The target is a DUF1801 domain-containing protein from an unclassified Roseateles.

Target sequence: MILTAAKTPDEYIACHRAGSWQRVYAEALRAVVHESAPQLEERLKWGHLVYFNAADEPVLLIRIEPQRLLFGFWQGQRLRHIEPQLRPGGKYQMATLELREGTVLDRAEMLQLVAEAAELGWDQG

Starting nanobody, numbered sequentially along the chain: QVQLQESGGGLVQAGGSLRLTCALSERPRSINAVGWFRQPPGKEREFVASLRLKDGGTHYTDSVKGRFTISRDNAENTLYLQMNSLKTEDTAVYYCAAGVLVGSTTPGDYFYWGQGTQVTVSS

Computed backbone of the complex, before any changes:
């Protein structure tokens, strides 16, 4: 489902069918981010969820697509020791975890991934 | 969508046994963990046991280890909790739950819940 009218993070999630696998995964990751890095600010930006640090720098994103869900990190290349499936790409040190229906998510790994992402800041490279 | 229904609760004397059953209406591929939680009288819902669907790995809260066994049948849409050597502190409403994160003991990480079945253990 393509979300074109949402104005808030809650509306972004709510525009996807309840119980669809993408929405279920997105809600699970949203909860992980809130638990692991409550200092990050969740916004709807560039058409999807983006989480910003206190310096107003983007840290990570959650983007729902018709066939996949993206969990992307602006410093993601520095996080591949936690999650080797992060795929480098884009500017900066970005890397993205692509989720498909049936991808197994480990809670402890996801919490660690987000906590370390939140501490990296852009000035640390 | 996914609906969970518990059964098998009831009144049992301490030292007795009870088997809880959870029927899942379907199991989409996104469900990776199933488990049992309980809510004792006047307390918050707490973790009891979980099972990882892909490899069968199990985890138990310390107070039930050796007494409770989580399992599923070969029909694949039924989850069980075998409760042996029951104690009065096991009295609670027992809930079946399902989620996408493996390794969680936190109710908030489970998105599908049954309505609960009462287990009362008398002395």
């Amino acid at each position: 489902m393509i979300l074109t009218a949402a104005k808030t993070p809650d509306e972004y999630i709510a525009c996807h069918r309840a119980g669809s696998w993408q929405r279920v995964y997105a809600e699970a990751l949203r909860a992980v981010v809130h638990e692991s890095a409550p200092q990050l600010e969740e916004r709807l930006k560039w058409g999807h969820l983006v989480y910003f640090n206190a310096a107003d720098e983007p840290v990570l994103l959650i983007r729902i697509e018709p066939q996949r869900l993206l969990f992307g990190f602006w410093q993601g290349q520095r996080l591949r020791h936690i999650e080797p499936q992060l795929r480098p790409g884009g500017k900066y040190q970005m890397a993205t975890l692509e989720l498909r229906e049936g991808t197994v998510l480990d809670r402890a790994e996801m919490l660690q991934l987000v906590a370390e992402a939140a501490e990296l800041g852009w000035d640390q490279g | 969508q996914v609906q969970l229904q518990e059964s098998g609760g009831g009144l049992v004397q301490a030292g007795g046994s009870l088997r809880l059953t959870c029927a899942l209406s379907e199991r989409p591929r996104s469900i990776n963990a199933v488990g049992w939680f309980r809510q004792p009288p006047g307390k918050e819902r707490e973790f009891v046991a979980s099972l990882r669907l892909k490899d069968g790995g199990t985890h138990y809260t310390d107070s039930v280890k050796g007494r409770f066994t989580i399992s599923r049948d070969n029909a694949e849409n039924t989850l069980y909790l075998q409760m042996n050597s029951l104690k009065t502190e096991d009295t609670a409403v027992y809930y079946c739950a399902a989620g996408v994160l493996v390794g969680s003991t936190t109710p908030g990480d489970y998105f599908y819940w049954g309505q609960g079945t009462q287990v009362t253990v008398s002395s």

The structures and outcomes below are all computed predictions, and none has been checked by experiment.

## Trial 1: P28A and V102I

What happens when the binder takes P28A in CDR1 and V102I in CDR3? Pro28 has no steady contact with the target. Val102 rests against target Val104 and Asp106, and its backbone hydrogen-bonds to the backbones of target Leu105 and Arg107.

Result: The pair is predicted to weaken binding, so the starting design remains the parent, the design on which new swaps are made. No reliable bound structure emerges. Isoleucine's extra carbon may crowd the paired backbones, but losing proline's rigidity could also matter.

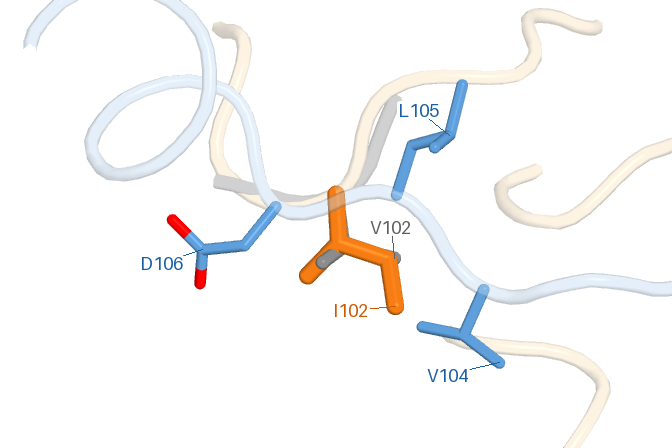
V102I beside target Val104, Leu105 and Asp106, with the old side chain gray, the new one orange and target residues blue. These views use one predicted model apiece and draw its polar contacts as dashes; a bond that most other predictions lack is treated as absent in the text.

## Trial 2: V102R and F111V

How does CDR3 respond to V102R with F111V? Val102 lies along the target loop around Leu105, while Phe111 covers Val24, Glu27 and Ala28 on a target helix.

Result: Predicted binding weakens sharply, and both swaps are dropped. The binder cannot be placed with confidence. A long, charged arginine may fit poorly where valine sat, though the smaller side chain at 111 could contribute too.

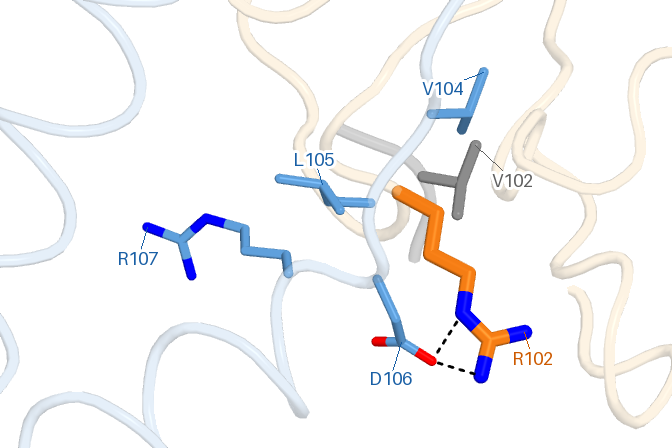
V102R with target Val104, Leu105, Asp106 and Arg107.

## Trial 3: K54R and T106P

What do K54R and T106P do together? Binder Lys54, in CDR2, leans on target Val104, and binder Thr106, in CDR3, hydrogen-bonds to target Arg107.

Result: They are predicted to weaken binding, and the parent stays. The new contacts are too uncertain to read. Proline removes threonine's hydroxyl and restricts the backbone, a plausible cost that cannot be separated from the effect of K54R.

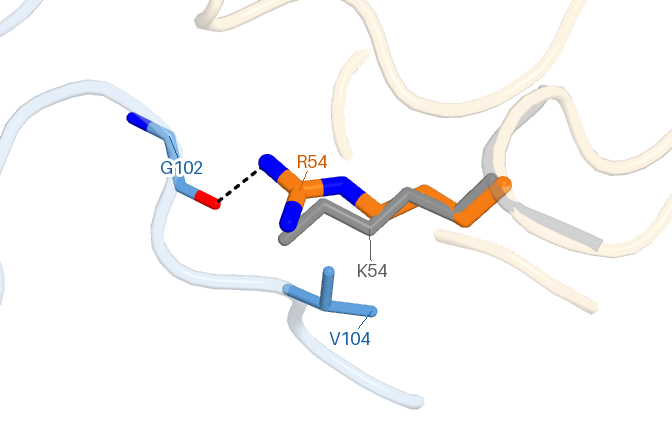
K54R near target Gly102 and Val104.

## Trial 4: V102Q

What about V102Q alone? It puts a polar amide where the binder's valine meets target Val104 and Asp106.

Result: This swap is predicted to weaken binding and is set aside. There is no dependable model of the complex, but here the loss belongs to position 102. Compact, branched valine favors an extended backbone, which probably suits pairing with the target loop better than the longer, more flexible glutamine does.

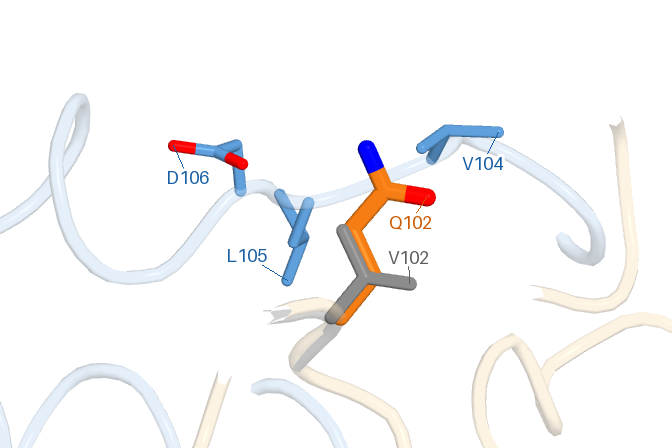
V102Q alongside target Val104, Leu105 and Asp106.

## Trial 5: L101W

How does L101W fare? Binder Leu101, in CDR3, nestles among target Ala28, Leu105 and Arg107, and tryptophan offers a much broader hydrophobic surface.

Result: Binding is predicted to weaken greatly, so leucine stays. The model finds no convincing arrangement of the two proteins. The space between the target's helix and loop may be unable to take a rigid double ring.

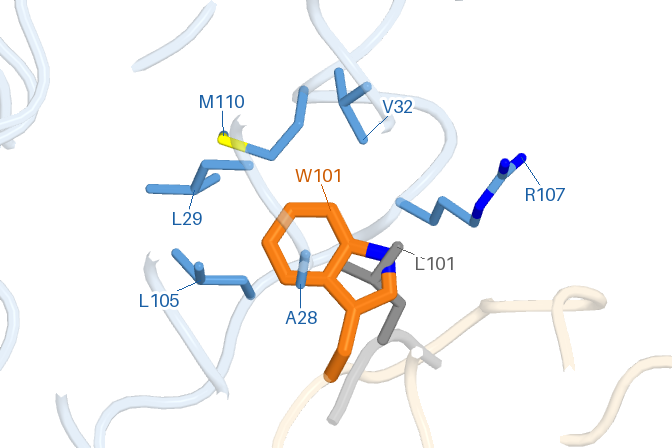
L101W among target Ala28, Leu29, Val32, Leu105, Arg107 and Met110.

## Trial 6: L101P

What if the same leucine, in contact with target Ala28, Leu105 and Arg107, is swapped for a small ring through L101P?

Result: The prediction is much weaker binding, with no trustworthy placement, and the parent is unchanged. Proline lacks leucine's reach and may also distort the backbone right beside binder Val102 and its hydrogen bonds.

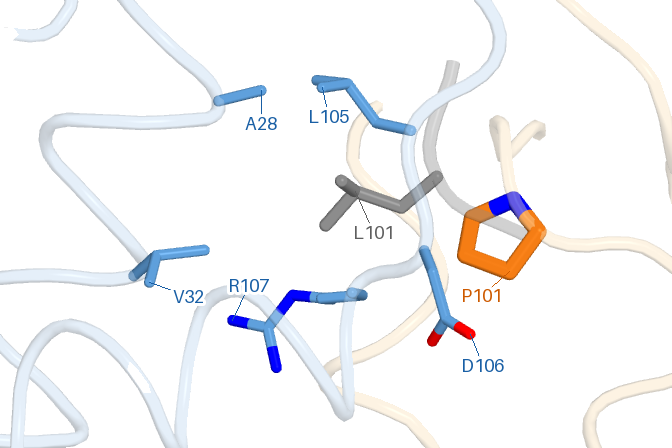
L101P with target Ala28, Val32, Leu105, Asp106 and Arg107.

## Trial 7: K54Y

What does an aromatic ring do in CDR2? K54Y replaces the binder lysine that lies against target Val104.

Result: K54Y is predicted to strengthen binding, and this design becomes the parent. Tyr54 keeps the contact with target Val104, while elsewhere binder Arg29 loses its hydrogen bond to the backbone of target Glu101. A flat ring probably covers the nonpolar valine better than a flexible, charged chain.

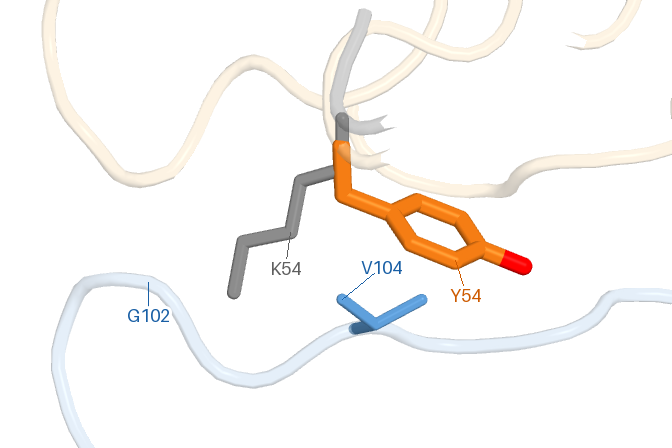
K54Y next to target Gly102 and Val104.

## Trial 8: F111T

What is the effect of F111T? In the new parent, binder Phe111 touches target Val24 and Glu27.

Result: Predicted binding is about the same, and the swap is not carried forward. Thr111 still reaches target Val24 but no longer Glu27. This suggests that the aromatic ring adds little in this parent.

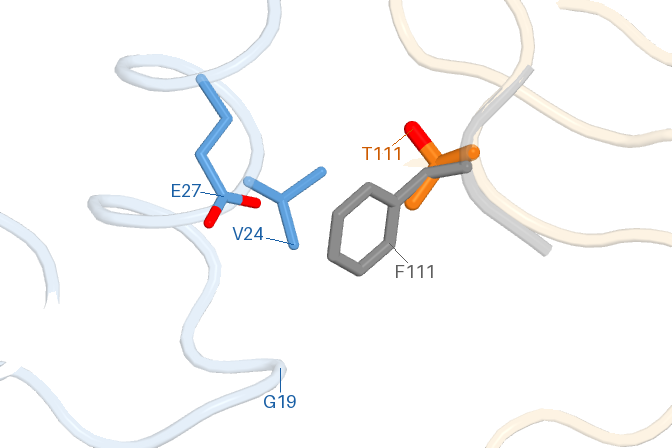
F111T with target Gly19, Val24 and Glu27.

## Trial 9: S104Q

How does a longer polar side chain behave in S104Q? Binder Ser104, in CDR3, only grazes target Arg107.

Result: The swap is predicted to weaken binding severely and is discarded. The bound arrangement becomes uncertain, so contacts cannot explain the loss. Serine's small size may matter for the shape of CDR3 or for leaving room for target Arg107.

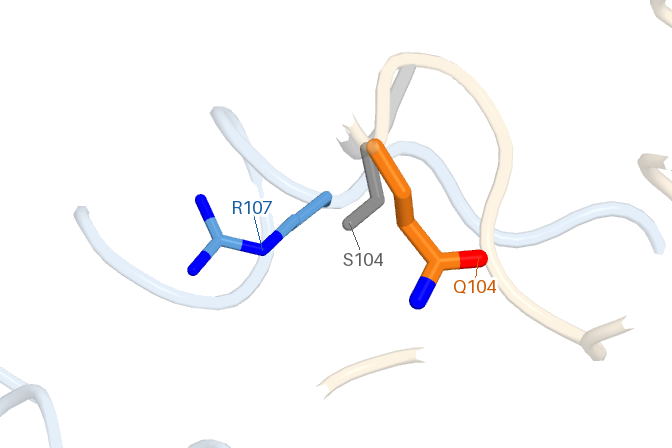
S104Q beside target Arg107.

## Trial 10: T106R and F111Q

What follows from combining T106R with F111Q? Binder Thr106 now makes only glancing contact with target Arg107, and Phe111 sits against target Val24 and Glu27.

Result: Together they are predicted to strengthen binding, and both join K54Y in the parent. Binder Arg106 forms a salt bridge with target Glu35 and lies against target Arg107, despite their like charges. Gln111 retains contact with target Val24. The salt bridge is an appealing explanation, given that threonine at 111 changed little, but neither swap is tried alone.

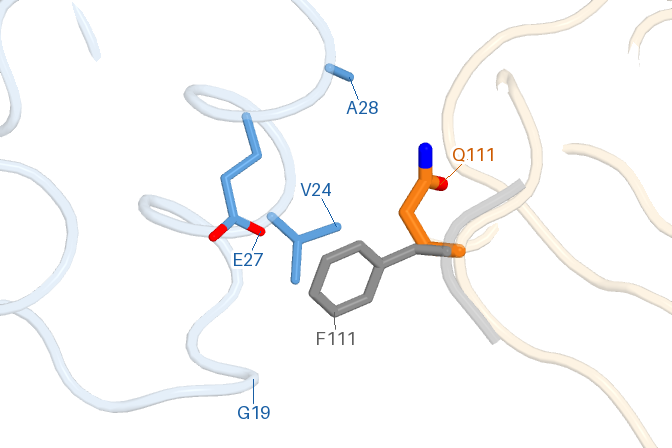
F111Q with target Gly19, Val24, Glu27 and Ala28.

## Trial 11: D109N

What happens when D109N removes a charge from CDR3 while keeping nearly the same shape? Binder Asp109 makes a salt bridge with target Arg107.

Result: A large drop in binding is predicted, and aspartate stays. Asn109 still hydrogen-bonds to target Arg107, but the salt bridge is gone. The negative charge appears to be what counts, perhaps especially now that binder Arg106 brings another positive charge nearby.

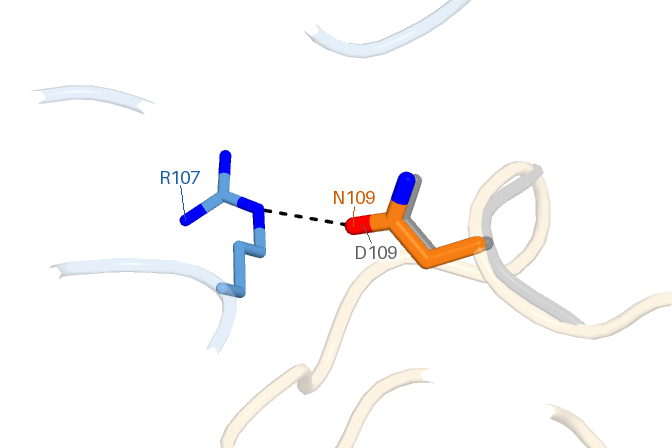
D109N next to target Arg107.

## Trial 12: S104N and D109E

How do the slightly larger side chains of S104N and D109E fare? Binder Ser104 touches target Arg107, and Asp109 pairs with that arginine's charge.

Result: The pair is predicted to weaken binding substantially and is not kept. Asn104 hydrogen-bonds to target Arg107, Glu109 preserves the salt bridge, and both press against the arginine. Glu109 also lies near the negative target Glu35. Repulsion or crowding could be responsible, although aspartate at 109 can approach Glu35 too, and the two swaps cannot be disentangled.

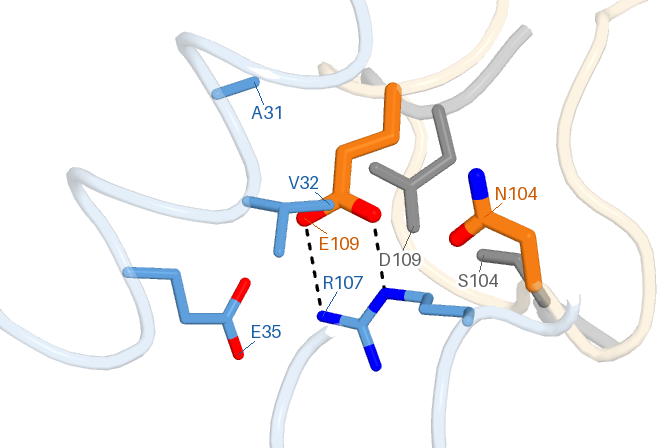
D109E and S104N with target Ala31, Val32, Glu35 and Arg107.

## Trial 13: V102M

What does V102M change? Methionine is nonpolar like the binder valine that meets target Val104 and Asp106, but longer and unbranched.

Result: Modelled binding weakens markedly, so valine remains. Met102 keeps those contacts and the backbone hydrogen bonds to target Leu105 and Arg107, yet binder Tyr54 loses touch with target Val104. Because both binder residues share that valine, the longer chain may be displacing the tyrosine.

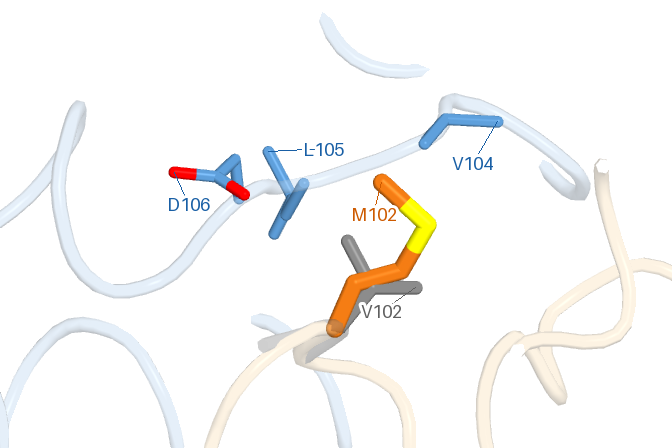
V102M alongside target Val104, Leu105 and Asp106.

## Trial 14: L101V

What comes of trimming one carbon with L101V? The binder's leucine contacts target Ala28, Leu105 and Arg107.

Result: The swap is predicted to weaken binding, and the parent holds. Val101 still meets target Leu105 and Arg107 but falls short of Ala28. Taken with tryptophan and proline, this suggests that the site favors leucine's particular length and shape.

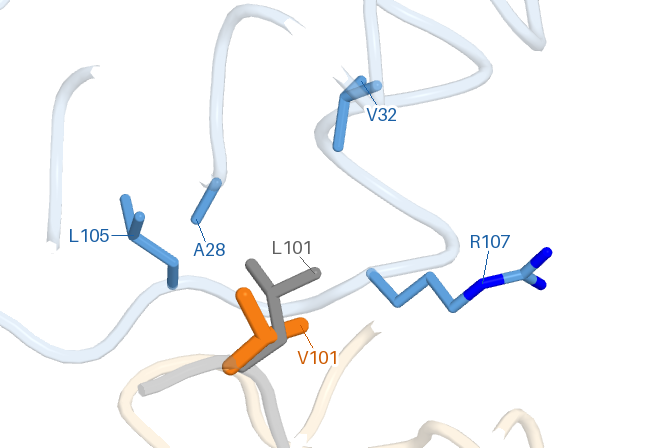
L101V among target Ala28, Val32, Leu105 and Arg107.

## Trial 15: L53W

Does L53W make a difference? Binder Leu53 sits in CDR2 beside Tyr54 and has no consistent contact with the target.

Result: L53W is predicted to strengthen binding and enters the parent. Trp53 makes no steady target contact either. Elsewhere, binder Leu101 gains contact with target Val32, while binder Asn32 loses its contact with target Val104 and its hydrogen bond to the backbone of target Thr103. The ring may shift how the loops settle, but the contacts do not clearly explain the gain.

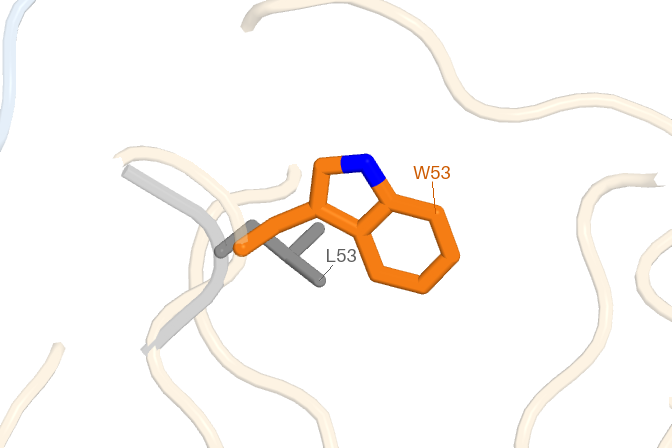
L53W, with no target residue near enough to be drawn.

## Trial 16: S30Y

How does S30Y affect the interface? It places a large aromatic side chain in CDR1, where binder Ser30 touches target Tyr25.

Result: Predicted binding is essentially unchanged, and the parent keeps serine. Tyr30 spreads over target Trp21, Val24 and Tyr25 and hydrogen-bonds to the backbone of target Gly19. The cost of ordering the ring and shedding water may cancel what these contacts add.

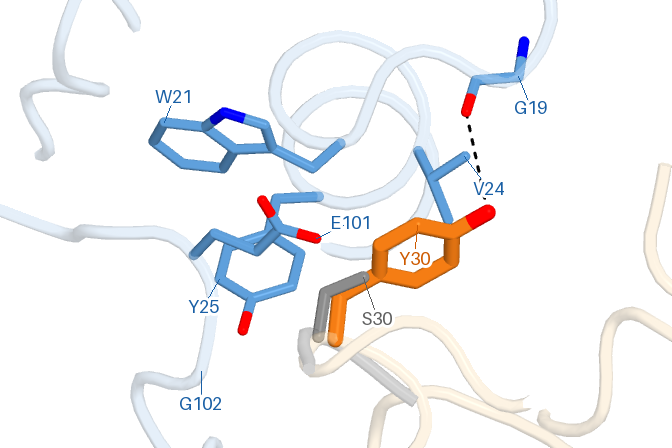
S30Y with target Gly19, Trp21, Val24, Tyr25, Glu101 and Gly102.

## Trial 17: S30Q and V102L

What do S30Q and V102L do in combination? Binder Ser30 rests on target Tyr25, and Val102 adjoins target Val104 and Asp106.

Result: Much weaker binding is predicted, and neither swap is kept. Gln30 touches target Trp21 and Tyr25. Leu102 retains the backbone hydrogen bonds and the contact with target Val104, but trades Asp106 for Leu105. Binder Asn32 regains its earlier contacts and binder Arg106 settles against target Arg107, while Leu101 loses target Val32. A bulkier residue at 102 may shift CDR3, in line with the other swaps there, though S30Q could share the blame.

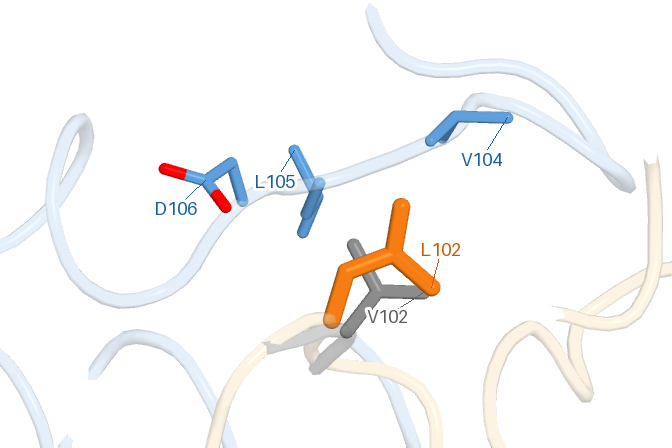
V102L beside target Val104, Leu105 and Asp106.

## What this target wants

The best design carries L53W, K54Y, T106R and F111Q. It is predicted to bind far more strongly than the starting nanobody, and its interface is modelled with confidence.

Final sequence: QVQLQESGGGLVQAGGSLRLTCALSERPRSINAVGWFRQPPGKEREFVASLRWYDGGTHYTDSVKGRFTISRDNAENTLYLQMNSLKTEDTAVYYCAAGVLVGSTRPGDYQYWGQGTQVTVSS

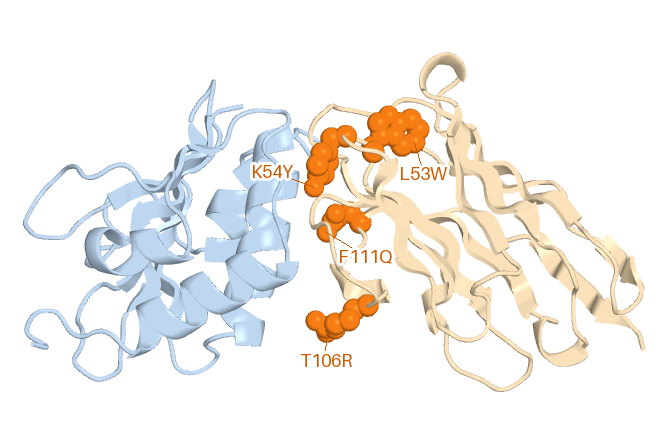
The whole final complex, with the target pale blue, the binder pale orange and side chains that differ from the start as orange spheres.

The predictions favor an interface carried by CDR3, with closely fitted nonpolar side chains at its center. Binder Val100, never varied here, covers target Val24 and Tyr25. Leucine at 101 fits among target Val32, Leu105 and Arg107, and valine at 102 pairs its backbone with the target's. Tryptophan, proline and valine at 101 all weaken predicted binding, as does every trial with a larger residue at 102, so these are swaps to avoid.

Around target Arg107, the predictions favor a small serine at binder position 104 and a negative aspartate at 109. Lengthening the serine to glutamine, neutralizing the aspartate or enlarging both is costly. Arginine at binder position 106 reaches target Glu35 and is favored in combination with Gln111.

In CDR2, the predictions favor aromatic rings: tyrosine at 54 against target Val104, and tryptophan at 53, which seems to act indirectly. Binder positions 30 and 111 look more forgiving, since adding a ring at the first or removing one at the second leaves predicted binding about level.